The target is the glycine cleavage system H protein from Synechococcus sp.

Target sequence: MALIYPDNLRYFDSHEYVRLDGDIAVIGISAYAIDQLGDIVFLELPEVGSTIAIGASFGTVESVKAVEEVYAPVTGEIIERNEAALEAPEILNSDPYEQGWLLKVQLTGKPDLSDSYDAAQYQALVEGQ

Starting nanobody, numbered sequentially along the chain: EVQLVESGGGLVQPGGSLRLSCAASGFTFSSYNMSWVRQAPGKGLEWIGRINVKARPKYNPSLKSLVTISRDNSKNTLYLQMNSLRAEDTATYYCARVDILGVFNPYSIDNLDYWGQGTTVTVSS

Folding the sequences together gives this model.
């Protein structure tokens, strides 16, 4: 089954994505990251009201094979976290984008996405095309 | 086969500057993020930084003021400029290719799949 990389997202070397919905950034990890990790069994995410800073680790994703840190693609205040995914992390295996997002972050200005990739660029990097 | 060959090492006085080069062959250089790592005598590996395919660098915060990473895709060459060198910068300096496919931490040596043989820099008066 081919992995999907939605065109409305920006992707990062560490395999997080951002969807910009106005001044809100929706953050998750890509289908490629999930494919590499395997079955997701645990998520650790900061509480609503916390601030994340671009480039810093904000949480962890644990699979049967590995525990990996996830890195903040933007700076902002967490206004929502996906409680359904925290309770049932396997949602990420089924749908890392619509159901399996991780955080929604309130931006205070235009984020610096200059290090990010569009879907075609990201796919080429992770799949070699 | 993938080859990375560092050059430009040598003896330099404290406060001096040095530019290291890494000649890449055997792969499409412009399609890969690249990294520099160093190892002081008797010490572990220390990640210096990486430069992505868009030529945007990121650095180890403790070294950020001392180093500049650049690349010239037309020459398949990665560069490390070091300034204001100190005795503790004495090390073997390695060029490495970044493999983002298997490791999520972009600031780690765990995602480096091919390494050069290294070039030695000695900072001494």
């Amino acid at each position: 089954m081919a992995l999907i990389y939605p065109d409305n997202l920006r992707y990062f070397d560490s395999h997080e994505y951002v969807r910009l919905d106005g001044d809100i950034a929706v953050i998750g990890i890509s289908a490629y990251a999930i494919d590499q990790l395997g079955d997701i069994v645990f998520l650790e995410l900061p509480e609503v009201g916390s601030t994340i800073a671009i480039g810093a680790s904000f949480g962890t994703v644990e699979s049967v094979k590995a525990v990996e840190e996830v890195y903040a693609p933007v700076t902002g205040e967490i206004i929502e976290r996906n409680e359904a995914a925290l309770e049932a992390p396997e949602i990420l295996n089924s749908d890392p984008y619509e159901q399996g997002w991780l955080l929604k972050v309130q931006l205070t200005g235009k984020p610096d996405l200059s290090d990010s990739y569009d879907a075609a660029q990201y796919q080429a990097l992770v799949e070699g095309q | 086969e993938v080859q990375l060959v560092e050059s430009g090492g040598g003896l330099v006085q404290p406060g001096g500057s040095l530019r290291l080069s890494c000649a890449a062959s055997g792969f499409t250089f412009s399609s890969y993020n690249m990294s520099w790592v160093r190892q002081a005598p008797g010490k572990g590996l220390e990640w210096i930084g990486r430069i992505n395919v868009k030529a945007r660098p990121k650095y180890n915060p403790s070294l950020k003021s001392l180093v500049t990473i650049s690349r010239d895709n037309s020459k398949n060459t990665l560069y490390l400029q070091m300034n204001s060198l100190r005795a503790e910068d004495t090390a073997t300096y390695y060029c490495a290719r970044v493999d983002i496919l298997g490791v999520f931490n972009p600031y780690s040596i765990d995602n480096l799949d091919y390494w050069g043989q290294g070039t030695t820099v000695t900072v001494s008066s």

All structures and binding outcomes described here were computed, not measured.

## Trial 1: N33V

Binding was evaluated for N33V in CDR1, which was predicted to help. The binder's Asn33 had hydrogen-bonded to target Asp13, whereas valine only grazed Asp13 and Tyr117. Elsewhere, binder Asn52 gained a hydrogen bond to the backbone of target Asp115, and binder Arg56 settled against that same residue. The benefit may therefore have come from a better seating of CDR2. This variant became the parent.

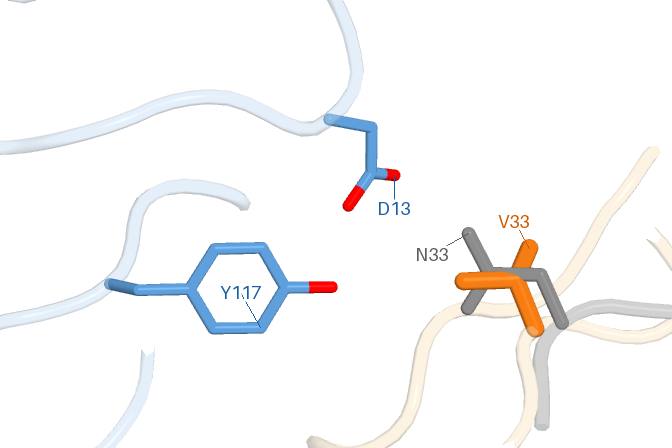
Close-up of N33V, with the old side chain in gray, the new one in orange, and target Asp13 and Tyr117 in blue. Dashes in these pictures mark polar contacts in a single prediction; the text counts only contacts that most of the models share.

## Trial 2: I100P

Versus the parent, I100P in CDR3 was predicted to bind far worse. Ile100 had rested against target Asp13 and Leu125 while its backbone hydrogen-bonded to target His15. The variant could not be placed reliably on the target. Proline lacks an amide hydrogen and restricts the backbone, so it may have disrupted both bonding and packing.

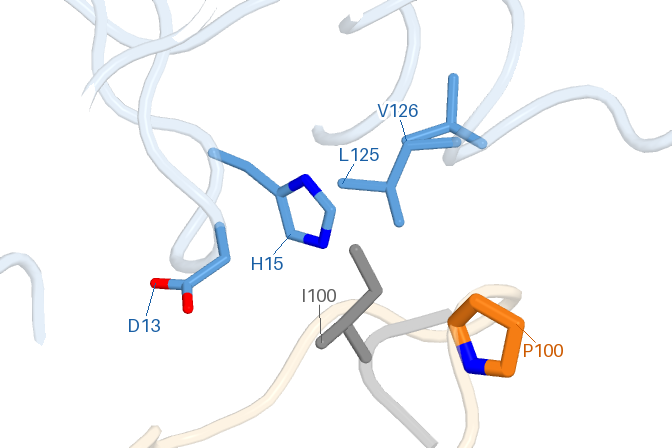
I100P, shown with target Asp13, His15, Leu125 and Val126.

## Trial 3: N105Y

Judged against the parent, N105Y in CDR3 conferred greatly diminished predicted binding. Asn105 had both hydrogen-bonded to target Tyr71 and leaned against it. No dependable binding geometry emerged with tyrosine, whose ring may have been too large for a site that suited a short polar group.

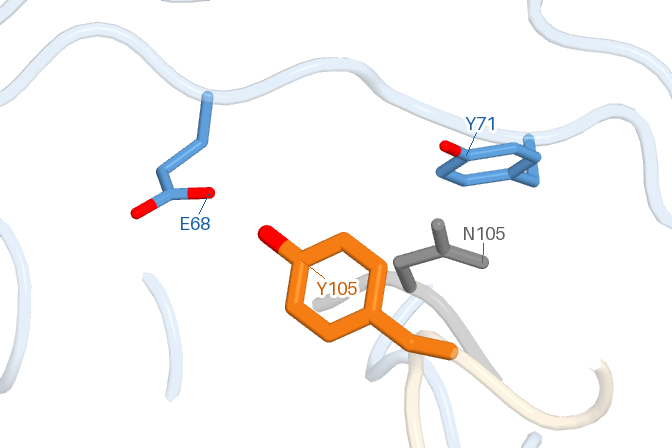
N105Y laid onto the parent's pose, with target Glu68 and Tyr71.

## Trial 4: R56G

According to the prediction, R56G in CDR2 made the binder much worse at holding the target. Arg56 had lain against target Ser114 and Asp115, and the variant's placement was uncertain. Glycine offers no side chain for packing and loosens the backbone, either of which could explain the loss.

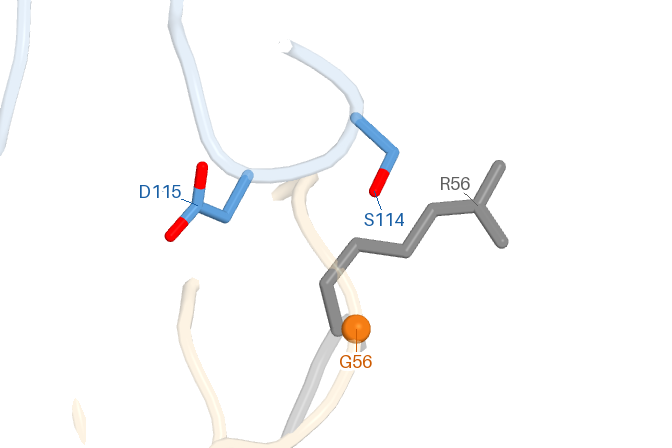
R56G laid onto the parent's pose, with target Ser114 and Asp115.

## Trial 5: F104L

The CDR3 substitution F104L was evaluated next, and it hurt predicted binding. Phe104 had nestled among target His15, Ala33, Leu37 and Glu68. Leucine only brushed target Ser14 and Tyr71, and binder Tyr107 lost its packing against target Gly55. Hydrophobicity alone was apparently insufficient, and the site seemed to need the broad aromatic ring.

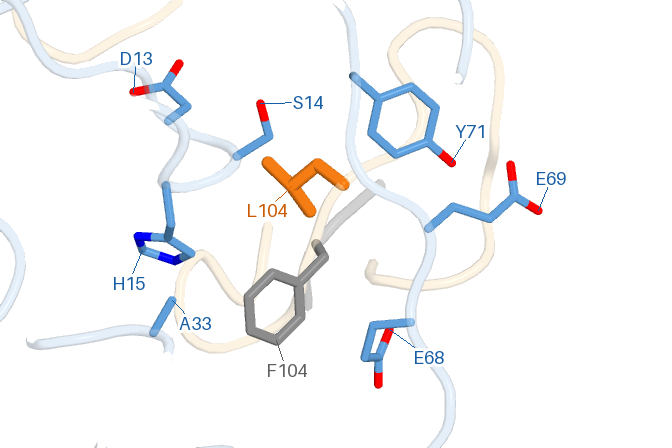
F104L, with target residues including Ser14, His15, Ala33, Glu68 and Tyr71.

## Trial 6: N105S

Compared with the parent, N105S was expected to bind worse. Serine still touched target Tyr71 but lost asparagine's hydrogen bond to it. A new bond from the backbone of binder Ser31 to target Gln129 did not compensate. Together with N105Y, this suggested that asparagine had a suitable reach, with serine too short and tyrosine too bulky.

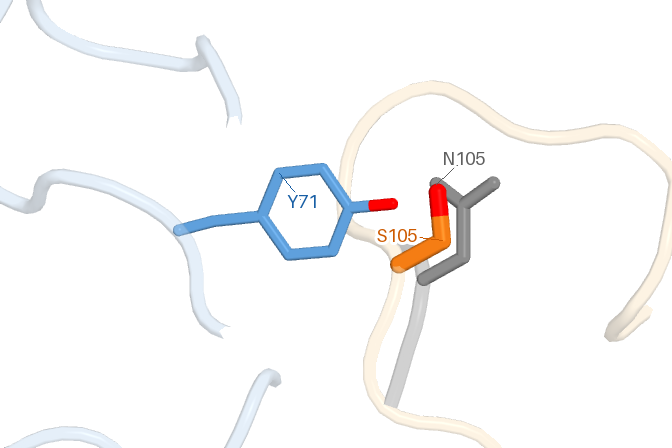
N105S, shown with target Tyr71.

## Trial 7: L101F

Relative to the parent, L101F in CDR3 conferred much weaker modelled binding. Leu101 had packed against target Tyr32 and Val126, with a hydrogen bond from its backbone to Tyr32. The variant had no trustworthy bound arrangement. A larger, more rigid side chain may have fitted poorly against these helical residues.

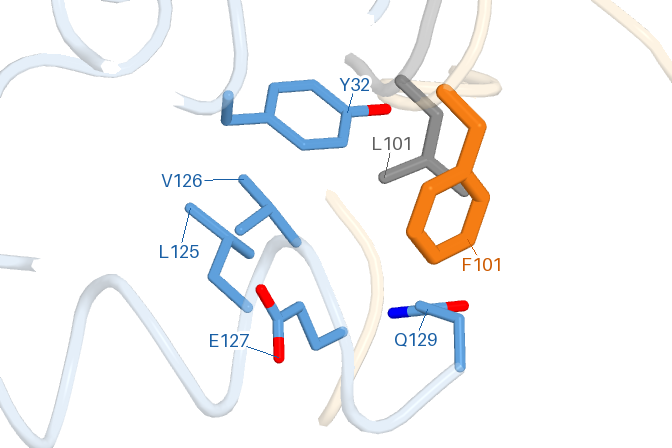
L101F, with target residues including Tyr32, Leu125 and Val126.

## Trial 8: K58P

The prediction indicated that K58P in CDR2 made the binder worse at holding the target. Lys58 had packed against target Asp115 and formed a salt bridge with it, whereas proline made no consistent contact. Losing the charge pair was the likeliest cause, although backbone strain could have contributed.

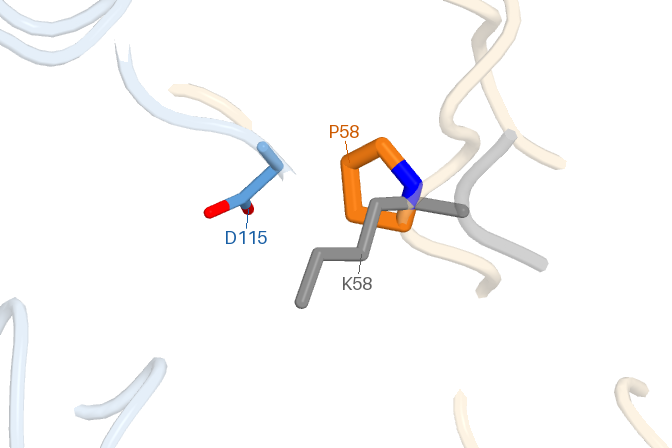
K58P, shown with target Asp115.

## Trial 9: R56V

Binding was computed for R56V, and the substitution helped. Valine preserved arginine's packing against target Ser114 and Asp115, and the backbone of binder Ser31 gained a hydrogen bond to target Gln129. Read alongside R56G, this suggested that position 56 needed a side chain for packing but no positive charge. The new parent carried N33V and R56V.

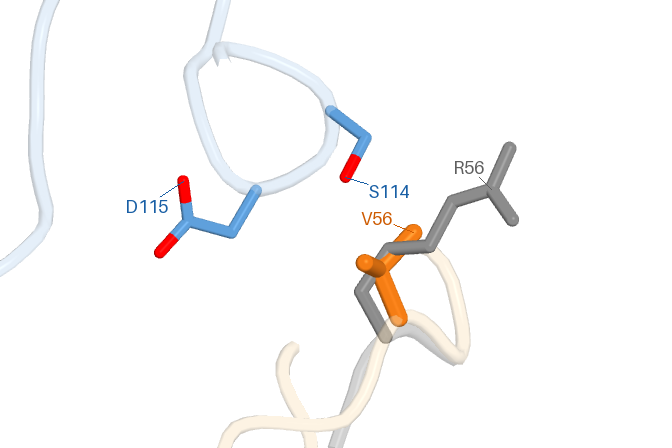
R56V, shown with target Ser114 and Asp115.

## Trial 10: P106Y

Versus this parent, P106Y in CDR3 was predicted to bind worse. Pro106 had sat against target Ser14 and Tyr71, while tyrosine met target Gly55 instead. Binder Lys58 gained packing against target Asp115, but the backbones of binder Ser31 and Leu101 lost their hydrogen bonds to target Gln129 and Tyr32, respectively. Proline probably helped to shape the loop as well as making contact.

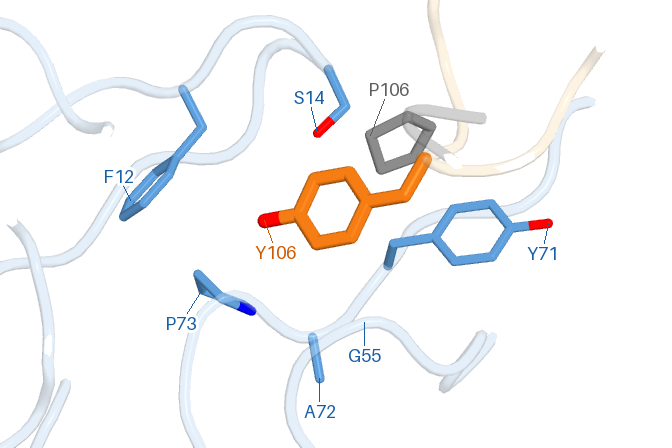
P106Y, with target residues including Ser14, Gly55 and Tyr71.

## Trial 11: V103S

Judged against the parent, V103S in CDR3 conferred greatly improved predicted binding. Valine had only skimmed target His15, and serine was in similarly faint contact with target Asp13, Ser14 and His15. These contacts did not explain so large a gain, though a small polar residue may have suited the loop better. V103S joined N33V and R56V in the parent.

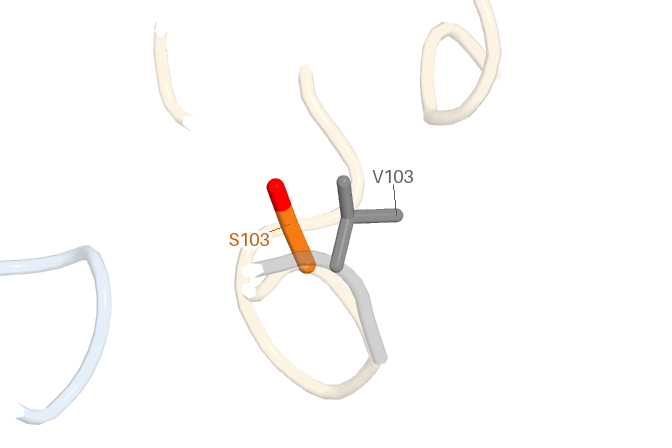
V103S, with no target residue near enough to be drawn.

## Trial 12: V53I

According to the prediction, V53I in CDR2 left the binder worse at holding the target. Both side chains packed against target Tyr117, but with isoleucine, neighboring binder Lys54 lost its hydrogen bond to the backbone of target Ser114. Even one extra carbon may have nudged the loop aside.

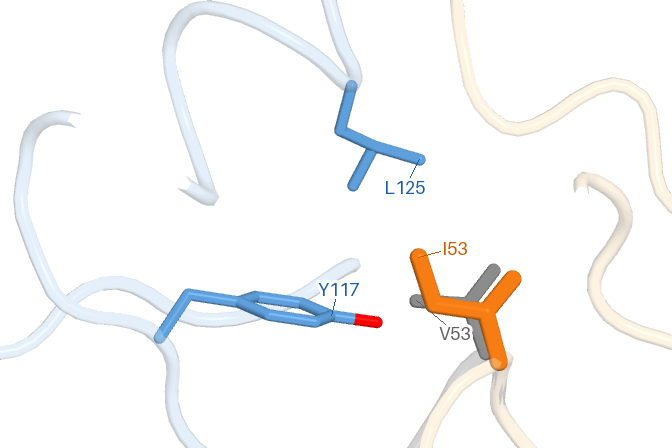
V53I, shown with target Tyr117 and Leu125.

## Trial 13: V33N

Binding was evaluated for the reversion V33N, which was predicted to hurt severely. Asparagine regained its hydrogen bond to target Asp13, and binder Arg50 gained a salt bridge with target Asp115. However, binder Asn52 switched its bond from the backbone of Asp115 to the side chain, binder Val53 moved from target Tyr117 to Leu125, and binder Tyr107 lost its bond to the backbone of target Gly55. As in the first trial, position 33 seemed to matter through the seating of nearby loops, and adding polar contacts was no guarantee of improvement.

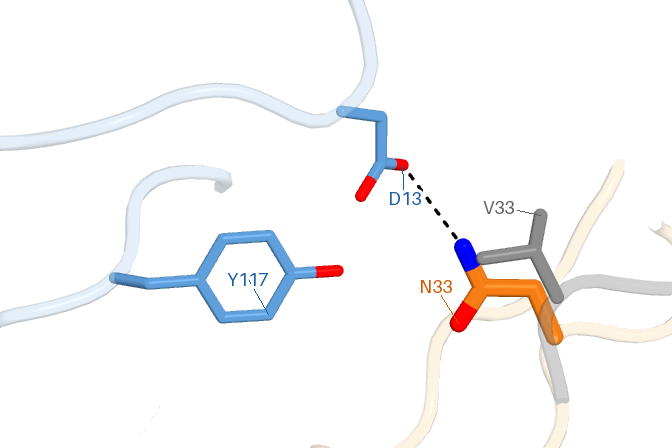
V33N, shown with target Asp13 and Tyr117.

## Trial 14: K54I

Compared with the parent, K54I in CDR2 was expected to bind about equally well. Lys54 had hydrogen-bonded to the backbones of target Ser114 and Ser116 and packed against Tyr117, but it also lay near the like-charged target Arg10. Isoleucine kept only the packing, so relief from repulsion may have offset the lost bonds. The parent retained lysine.

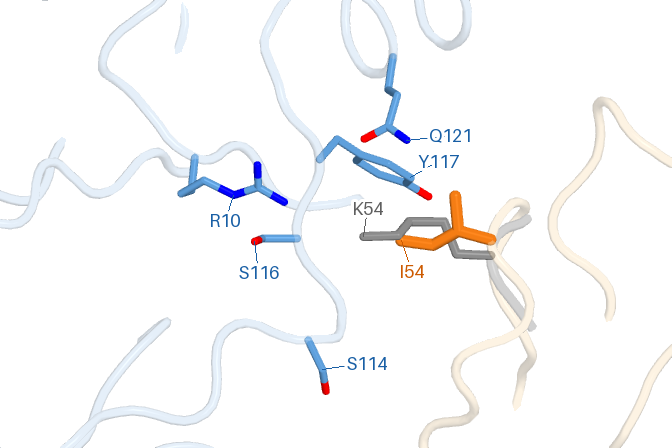
K54I, with target residues including Arg10, Ser114, Ser116 and Tyr117.

## Trial 15: R50Q

Set against the parent, R50Q in CDR2 conferred sharply diminished predicted binding. Arg50 had formed a salt bridge with target Asp13, which the shorter, neutral glutamine scarcely reached. Binder Tyr107 also lost its packing against target Tyr71. The charge pair appeared to be an important anchor.

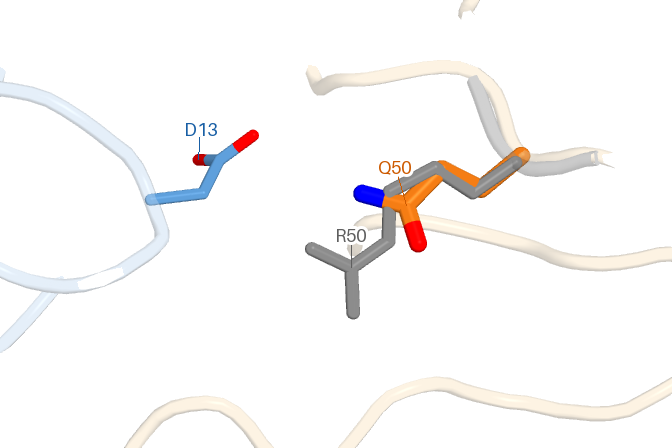
R50Q, shown with target Asp13.

## The resulting design

The best design carried N33V, R56V and V103S. It was predicted to bind far better than the starting nanobody, and its interface was modelled with confidence.

Final sequence: EVQLVESGGGLVQPGGSLRLSCAASGFTFSSYVMSWVRQAPGKGLEWIGRINVKAVPKYNPSLKSLVTISRDNSKNTLYLQMNSLRAEDTATYYCARVDILGSFNPYSIDNLDYWGQGTTVTVSS

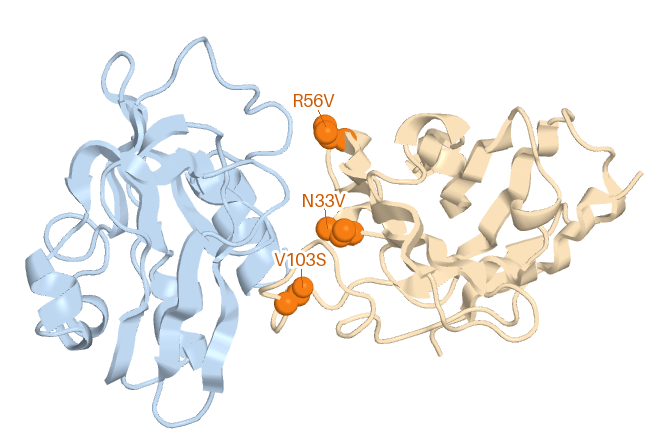
The whole final complex, with the target in pale blue, the binder in pale orange, and the side chains from N33V, R56V and V103S as orange spheres.

## What this target wants

The predictions favored an interface carried by CDR2 and CDR3. In CDR2, they favored positive side chains at binder positions 50 and 58, paired with target Asp13 and Asp115. Compact valines suited positions 53 and 56, against the target's stretch from Ser114 to Tyr117, while position 54 accepted lysine or isoleucine.

In CDR3, they favored aliphatic Ile100 and Leu101 against the target's helices and an aromatic ring at position 104. Around target Tyr71, they preferred the binder's hydrogen-bonding Asn105 and rigid Pro106, with the untested Tyr107 adding contact. Valine at binder position 33 and serine at 103 were also preferred, despite hardly touching the target.

The predictions argued against proline at binder positions 58 and 100, glycine at 56, asparagine at 33 and loss of the charge at 50. They also disfavored the bulkier side chains tried at 53, 101, 105 and 106, and the smaller ones tried at 104 and 105.